A helical glutamate of the bacterial TnpV protein lay at the center of the site studied here, between a hydrophobic patch and a tryptophan-bearing surface. The binder was an antibody Fv. Every structure and binding outcome described below was predicted by computation, not measured.

Target sequence: MNQYGRFAEQSWQTLAPARYAALEDPNHFFSTLGQEAQTRVVWLAEQMQGPDPTGETYWEKVGRLNAIRMQSEEIVRAEMLTPEPETTEEEDDENAGFDPQTSSILQLLMETHHAIHDKTGLIEDQ

Starting design: VH: QVQLVQSGAEVRKPGASVKVSCKASGDTKGFLRASWVRQAPGQGLEWMGSILIVVDIPAYAQKFQGRVTITADESTSTAYMELSSLRSEDTAIYYCARVVGGYLGLASWGKGTLVTVSS VL: DIQMTQSPSTLSASIGDRVTITCRASEGIGGNVAWYQQKPGKAPKLLIYKASLLASGAPSRFSGSGSGTDFTLTISSLQPDDFATYYCQQTYDDTSTFGGGTKLEIK

Folding the sequences together gives this model.
């Protein structure tokens, strides 16, 4: 399982735990999804790369290509690897304070969902 | 929830062009790709193209290549589809749709824009 | 463009029947298929994505299966609300072609 498959699995465990639990073969699902995502990242980065600027140095090109790859990865994480958040009935209830750790985890998930749109997910073990 | 609001019905003569807009409102942070799908009277769904909004990269069905232009304005969360050299066969409802939660499934659809091409 | 061949084009069934609709891709697309329901005068509604995952708000009597080139949509016990037209769509690449549709009619 590659980095994209691991990211997707963590995102599902965090944002879509019921759909995660319903998967028949999660290892195969996320390994396949990770391979598809890697292919998509490379392809999208190539579409974004246009011609080299005139006078570009070696290190300037390395920096530009890295930035393009990072943007491609951000797009693929958002489009392919981040599920819709699930709503639980405990979230519909006013927080009665009987499970503050669960409430804190749900709050963190919503903040992490926002961070995933802007950068690598903060809930990854990376 | 995201709502997709499309521009109003259009009437055109053969040979003209039409431009349809699709504005996302509500929770728009997941509006990464806008897709355009049309349906002629009594016919099936026909994918026309899409645009990956943040990087301005369109994709087009081969049938429409050269006649369709899909653009977007990220600052207003609005996508546009322009179809040129209109024919009577282009009379259809034009839907915009977006992917929600990935995997390129079209979970949110606009109500459609009727485009009528008649002489 | 990847072609999606959907069959049958029309299907007659009775309430309570188990219904199966098929879709074949012109090349291998993994599990990258979505299924839609459309009623007259309305926009399509997503039912299934990634071949087998139930979309939010779709009834649990709908299920999808398949991988590679052959895919099915199954309705386990047909209800009155299920008489509609159904479309498959490949979601493998950017040229996301639809199948020709299956009109499900009351017998």
């Amino acid at each position: 399982m590659n980095q994209y498959g691991r990211f997707a699995e963590q995102s599902w465990q965090t944002l879509a735990p019921a759909r995660y639990a319903a998967l028949e073969d999660p290892n195969h699902f996320f390994s396949t999804l990770g391979q598809e995502a890697q292919t998509r990242v490379v392809w999208l980065a190539e579409q974004m790369q246009g011609p080299d600027p005139t006078g570009e140095t070696y290190w300037e090109k390395v920096g530009r290509l890295n930035a393009i790859r990072m943007q491609s990865e951000e797009i693929v994480r958002a489009e392919m690897l981040t599920p819709e958040p699930e709503t639980t009935e405990e979230e519909d209830d006013e927080n009665a304070g009987f499970d503050p750790q669960t409430s804190s985890i749900l709050q963190l998930l919503m903040e992490t969902h926002h961070a995933i749109h802007d950068k690598t997910g903060l809930i990854e073990d990376q | 929830q995201v709502q997709l609001v499309q521009s109003g019905a259009e009437v055109r003569k053969p040979g003209a062009s039409v431009k349809v807009s699709c504005k996302a409102s509500g929770d728009t942070k997941g509006f990464l790709r806008a897709s355009w799908v049309r349906q002629a009277p009594g016919q099936g769904l026909e994918w026309m193209g899409s645009i990956l909004i943040v990087v301005d990269i369109p994709a087009y069905a081969q049938k429409f290549q050269g006649r369709v232009t899909i653009t977007a304005d990220e600052s207003t969360s609005t996508a546009y589809m322009e179809l040129s050299s209109l024919r009577s066969e282009d009379t259809a409802i034009y839907y915009c749709a977006r992917v929600v939660g990935g995997y390129l499934g079209l979970a949110s659809w606009g109500k459609g824009t009727l485009v009528t091409v008649s002489s | 463009d990847i072609q999606m061949t959907q069959s049958p084009s029309t299907l007659s069934a009775s309430i309570g029947d188990r219904v199966t609709i098929t879709c074949r891709a012109s090349e291998g697309i993994g599990g990258n298929v979505a299924w839609y329901q459309q009623k007259p005068g309305k926009a399509p509604k997503l039912l299934i994505y990634k071949a087998s995952l139930l979309a939010s708000g779709a009834p649990s009597r709908f299920s999808g299966s398949g991988s590679g080139t052959d895919f099915t949509l199954t309705i386990s016990s047909l209800q009155p609300d299920d008489f509609a037209t159904y479309y498959c769509q490949q979601t493998y690449d950017d040229t996301s072609t639809f199948g020709g549709g299956t009109k499900l009619e009351i017998k």

Numbering is sequential along each chain; binder residues are labeled VH or VL. At the start, that glutamate, target E79, formed a salt bridge with VH R33 and backbone hydrogen bonds with VH G102 and Y103. CDR-H2 covered target L44, Q47, M48 and I75, while VL faced target W12, F29, E36, R40 and W43.

## Variant 1: CDR-H1 and CDR-H3

The first variant was VH G30->R + G101->R + Y103->E. G30 had no stable contact, G101 skirted target E79 and loop T82–E84, and Y103 lay against target W12, L33 and M80, hydrogen-bonding to W12 and the E79 backbone.

Predicted binding was essentially unchanged. In a shifted pose, VH R30 paired with target E84, VH R101 met target A78 and hydrogen-bonded to the T82 backbone, and VL Y49 bonded to target R19. VH E103 only grazed R19, so the gains may have offset the lost tyrosine contacts.

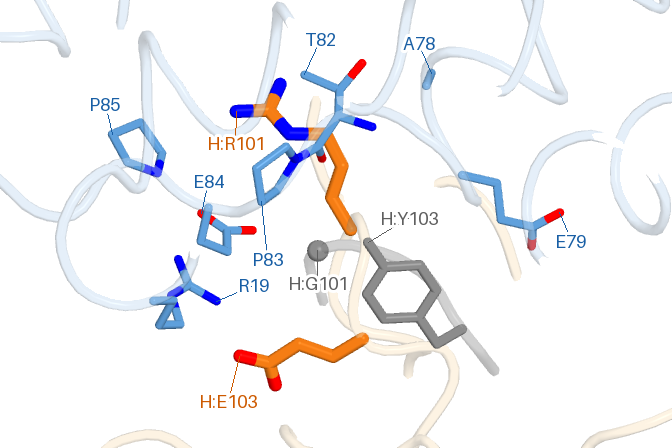
VH Y103->E and G101->R near target R19, A78, E79 and T82–P85, with the old binder overlaid on the new pose (old side chains gray, new orange, target blue). These views use one predicted model apiece and draw its polar contacts as dashes; the text follows the consensus of the predictions, so the two can differ.

## Variant 2: CDR-H3

VH V99->Q + G101->R replaced a valine with no lasting contact and the glycine beside the target loop.

The modelled interaction stayed about as strong. VH Q99 reached target E79 and VH R101 rested on target T82. The binder moved, gaining a hydrogen bond from VL Y49 to target R19 but separating VH Y103 from target M80, possibly an even trade.

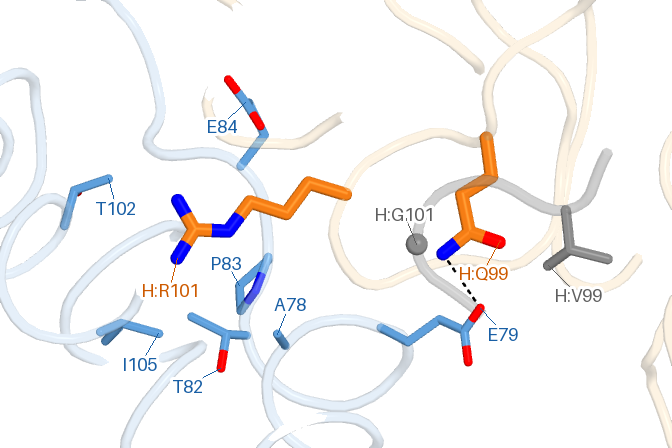
VH G101->R and V99->Q with target A78, E79 and T82–E84.

## Variant 3: CDR-L2 and CDR-L3

In VL L53->Y + D94->E, the leucine had contacted target W12 and F29, while the aspartate had paired with target R40 and touched W43.

This combination was computed to be unfavorable. VL E94 kept the aspartate's partners, but VL Y53 left target W12 for L23 while retaining F29. The tyrosine hydroxyl may have suited this largely nonpolar patch poorly, although the pose also moved and added contacts elsewhere.

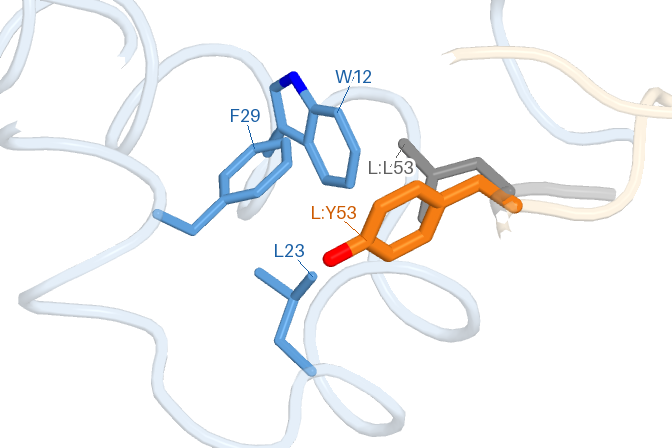
VL L53->Y with target W12, L23 and F29, the old binder overlaid on the new pose.

## Variant 4: VH positions 29 and 103

VH K29->S + Y103->Q altered an unengaged CDR-H1 lysine and the tyrosine lying against target W12, L33 and M80.

The pair had no appreciable effect on predicted binding. VH S29 touched target M110, and VH Q103 only brushed target E79 and M80. Despite its many contacts, the tyrosine appeared replaceable here.

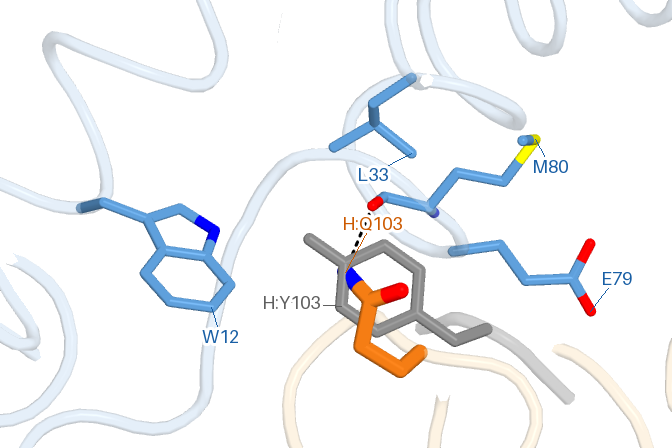
VH Y103->Q with target W12, L33, E79 and M80, the old binder overlaid on the new pose.

## Variant 5: CDR-H3 and the VL framework

VH V100->H + VL Y49->W changed a valine touching target E84 and a framework tyrosine just within reach of target R19.

The result was computed to be roughly neutral. After a shift in pose, VH H100 still touched target E84 and VL W49 met target W12. Both larger rings seemed to fit without adding much.

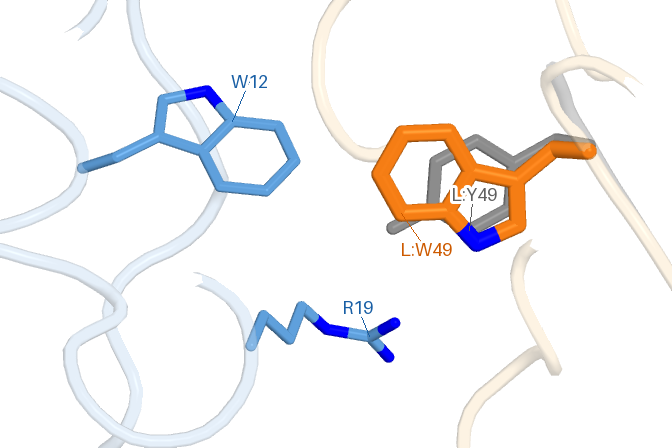
VL Y49->W with target W12 and R19, the old binder overlaid on the new pose.

## Variant 6: VH positions 29 and 103 again

VH K29->Y + Y103->K again replaced the free lysine and the tyrosine bonded to target W12 and E79.

The modelled interaction got much weaker. VH Y29 found no partner, and VH K103 scarcely reached target E79. As the binder moved, VH L52, VH V54 and VL D94 lost target L44, I75 and W43, respectively. Since glutamate and glutamine had been tolerated at VH 103, positive charge may have been the problem, though VH Y29 could have contributed.

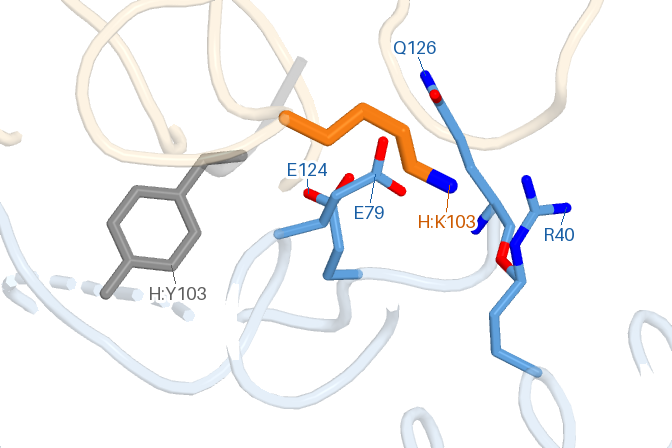
VH Y103->K with target R40, E79, E124 and Q126, the old binder overlaid on the new pose.

## Variant 7: CDR-H2 and CDR-L3

VH L52->I + VL D94->E concerned a leucine against target L44 and I75 and the aspartate beside target R40 and W43.

These replacements were predicted to boost binding, and the variant became the current lead. Both residues kept their partners, while an adjusted pose brought VH V55 to target Q71 and gave VH G101 a backbone hydrogen bond with target E84. Altered branching and a longer acidic side chain may have seated the Fv better. VL D94->E had also appeared in unfavorable variant 3, so it did not ensure a gain.

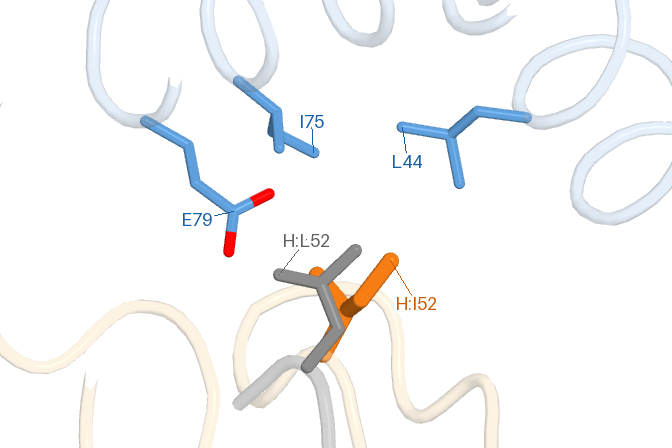
VH L52->I with target L44, I75 and E79.

## Variant 8: CDR-H2 and CDR-H3

In the current lead, VH V55 covered target M48, Q71 and I75, and VH G102 made backbone hydrogen bonds with target E79 and T82. The next variant was VH V55->G + G102->A.

Predicted binding diminished, and the Fv adopted another pose. VH G55 made no lasting contact, and VH A102 only grazed target E79. Removing the valine presumably cost hydrophobic burial, while the added methyl may have hindered the close backbone approach.

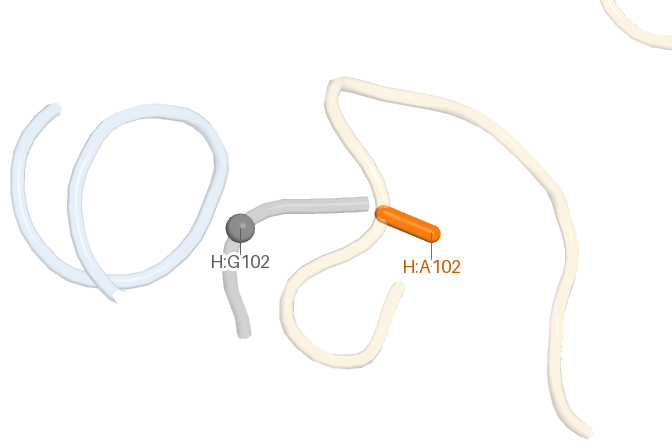
VH G102->A, the old binder overlaid on the new pose, with no target residue near enough to draw.

## Variant 9: CDR-L1 and CDR-L3

VL N32->Y + Y92->G replaced an asparagine hydrogen-bonded to target E36 and a tyrosine marginally touching target R40.

The pair was computed to be strongly unfavorable. The Fv docked differently, with VL Y32 still bonded to target E36 and also against M80, and VL G92 out of contact. Extra bulk at one position or lost support at the other could have displaced it.

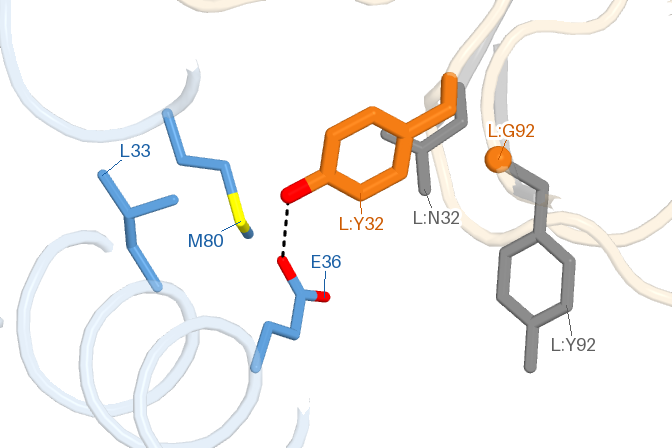
VL N32->Y and Y92->G with target L33, E36 and M80, the old binder overlaid on the new pose.

## Variant 10: CDR-H1 and the VL framework

VH L32->D + VL Y49->H changed the leucine resting on target A78 and the tyrosine at the edge of target R19.

This was predicted to diminish binding sharply, and the complex could not be modelled reliably. One plausible cause was the aspartate, which would put negative charge against a nonpolar residue and near target E79.

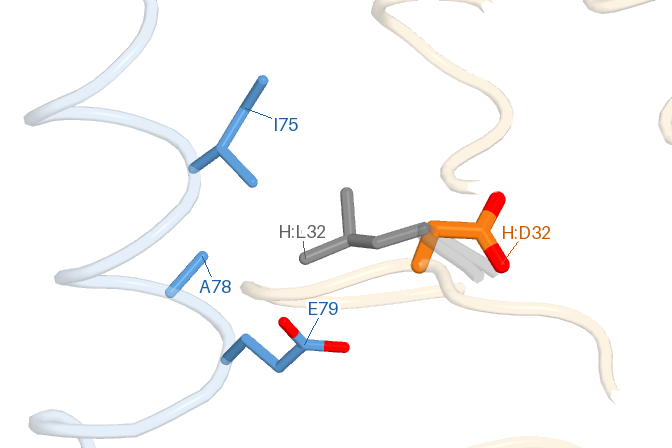
VH L32->D with target I75, A78 and E79, the variant overlaid on the earlier design's pose.

## Variant 11: CDR-H3 and CDR-L2

VH G101->R + VL L53->F replaced a glycine with a backbone bond to target E84 and the leucine against target W12 and F29.

The modelled interaction got stronger, making this the current lead. In a shifted pose, VL F53 spanned target W12, R19, L23 and F29, VH R101 lay against target T82, and VH I57 gained target L44. Unlike tyrosine, phenylalanine kept W12, suggesting that a nonpolar ring suited the patch. VH G101->R had appeared in two neutral variants, but neither replacement was tested alone.

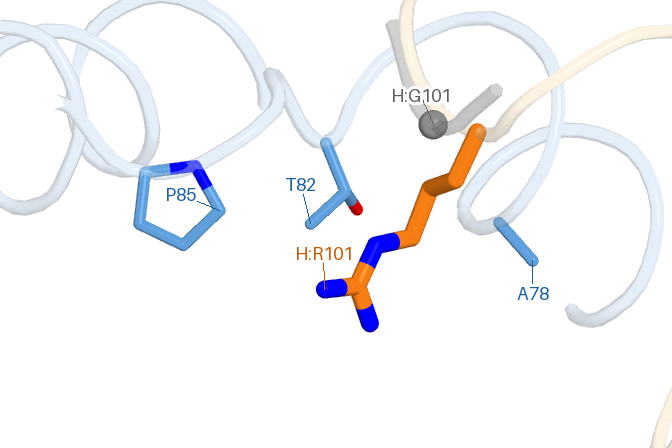
VH G101->R with target A78, T82 and P85.

## Variant 12: VH position 31 and VL position 49

In VH F31->L + VL Y49->D, the CDR-H1 phenylalanine had no regular target contact, while the tyrosine now hydrogen-bonded to target R19.

Computed binding fell steeply, with no dependable placement of the Fv. Aspartate might have been expected to pair with arginine, but VL 49 may have needed a large aromatic ring: tryptophan was tolerated, whereas histidine and aspartate both accompanied large losses. VH F31 may also have supported its own loop.

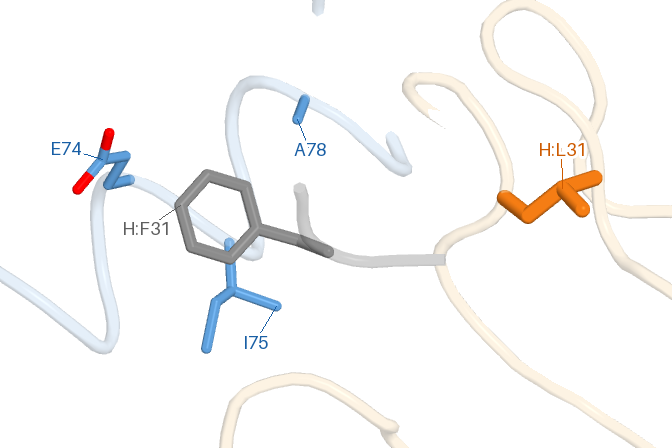
VH F31->L with target E74, I75 and A78, the variant overlaid on the earlier design's pose.

## Variant 13: CDR-H2, CDR-H3 and CDR-L1

This variant was VH I57->V + VH V99->Q + VL G30->N. The isoleucine had contacted target W43, L44, Q47 and M48, the valine had brushed target E79, and the glycine had no stable partner.

The combination was computed to be favorable and became the current lead. VH V57 gave up only target M48, VH Q99 lay against target E79, and VL N30 met target T32 and hydrogen-bonded to E36. VL F53 lost target L23, but VL K50 gained F29, VL Y92 gained E36, and the VL D93 backbone bonded to R40. Because VH V99->Q had appeared in a neutral variant, the fuller engagement of target E36 and R40 was a plausible source of the gain.

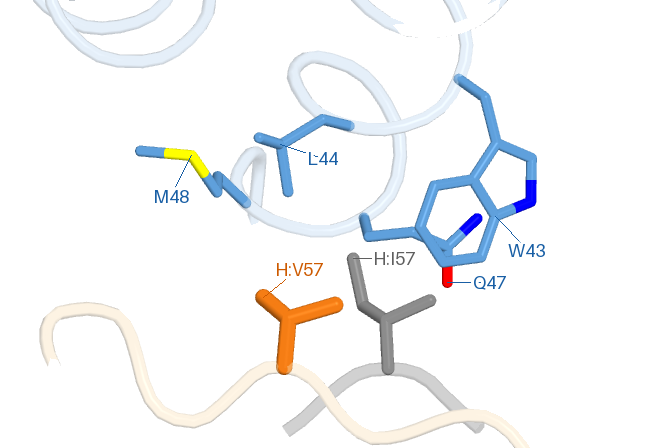
VH I57->V with target W43, L44, Q47 and M48.

## Variant 14: VL positions 53 and 94

VL F53->V + E94->L replaced the ring against target W12, R19 and F29 and the glutamate that paired with target R40 and touched W43.

The modelled interaction weakened greatly, leaving the binding geometry uncertain. Valine was probably too short to cover the aromatic patch, and leucine could not form the salt bridge; either loss might have sufficed.

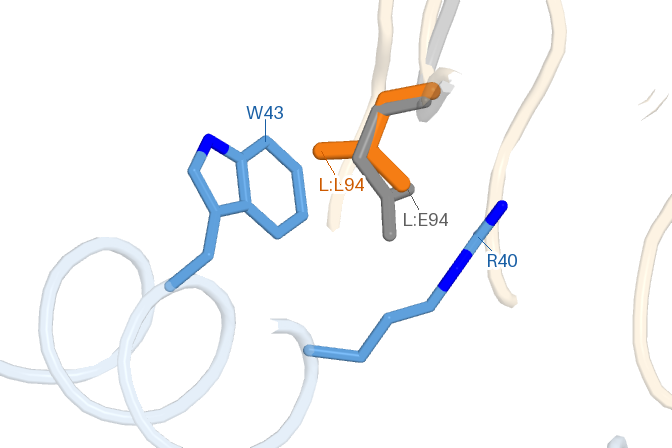
VL E94->L with target R40 and W43, the variant overlaid on the earlier design's pose.

## Variant 15: VH positions 100 and 101

VH V100->R + R101->G moved the arginine back by one position. In the current lead, V100 was unengaged and R101 formed a salt bridge with target E84.

The move was predicted to diminish binding. VH R100 took over the salt bridge, but the pose changed: VH Y103 regained target M80, while VH Q99 lost target E79 and VL D93 lost its bond to target R40. Preserving the charge pair apparently did not preserve the surrounding fit.

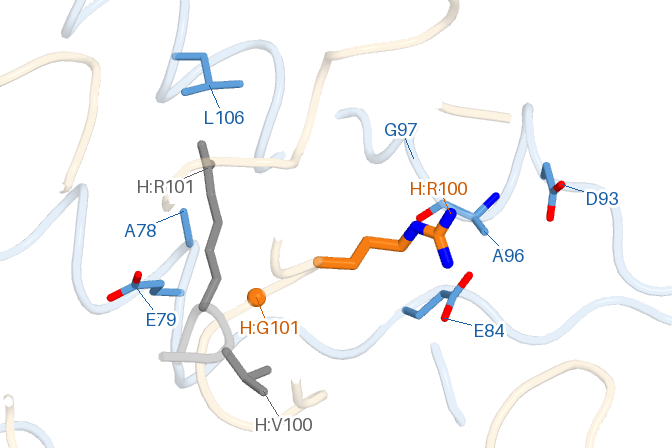
VH R101->G and V100->R with target A78, E79 and E84.

## Variant 16: CDR-H1 and CDR-H3

VH K29->S + Q99->E + Y103->R changed the free lysine, the glutamine against target E79, and the tyrosine that touched target W12 and bonded to the E79 backbone.

The set was computed to be unfavorable. VH S29 made no contact, VH E99 sat near the like-charged target E79, and VH R103 turned to target E84. The binder shifted, and VL D93 lost its bond to target R40. Repulsion at VH 99 was a likely factor, and a basic residue at VH 103 again accompanied a loss.

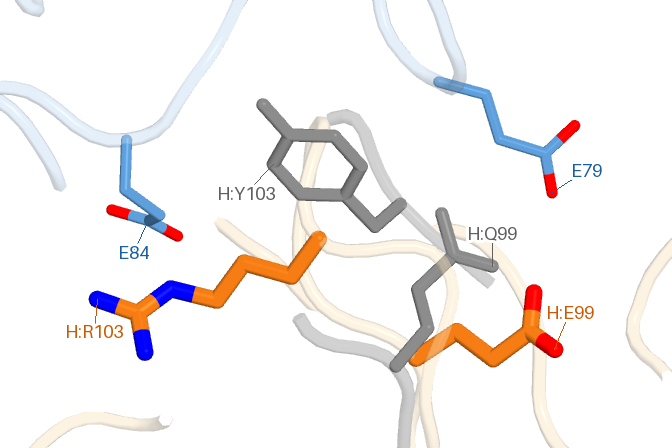
VH Y103->R and Q99->E with target E79 and E84, the old binder overlaid on the new pose.

## The final design

Variant 13 was the best overall, with a confidently modelled interface and much stronger predicted binding than the starting design. It carried VH L52->I + I57->V + V99->Q + G101->R and VL G30->N + L53->F + D94->E.

Final design: VH: QVQLVQSGAEVRKPGASVKVSCKASGDTKGFLRASWVRQAPGQGLEWMGSIIIVVDVPAYAQKFQGRVTITADESTSTAYMELSSLRSEDTAIYYCARQVRGYLGLASWGKGTLVTVSS VL: DIQMTQSPSTLSASIGDRVTITCRASEGINGNVAWYQQKPGKAPKLLIYKASFLASGAPSRFSGSGSGTDFTLTISSLQPDDFATYYCQQTYDETSTFGGGTKLEIK

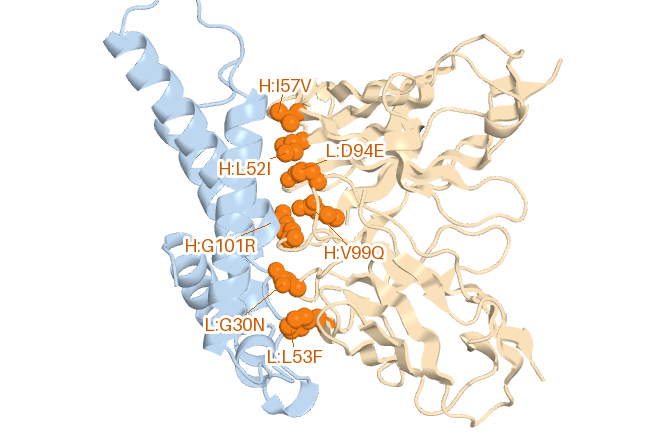
The final complex, with the target pale blue, the binder pale orange and side chains differing from the start as orange spheres.

## What the predictions favor

Since replacements were always made in groups, these preferences are inferences. At target E79, the predictions favored a salt bridge from VH R33, neutral glutamine at VH 99, and backbone bonds from VH G102 and Y103, with VH R101 reaching target E84. The helical surface around target W43, L44, M48, I75 and A78 suited aliphatic side chains at VH 32, 52, 54, 55 and 57. Target W12, R19 and F29 suited phenylalanine at VL 53 and a large aromatic at VL 49. Target E36 was served by VL N30, N32 and K50, and target R40 by VL E94 and the CDR-L3 backbone.

The predictions argued against acidic residues at VH 32 or 99, basic residues at VH 103, and smaller side chains at VH 55, VL 49 or VL 53. Added bulk at VH 102 or VL 32, tyrosine at VL 53, and loss of the VL 94 charge also accompanied weaker modelled binding.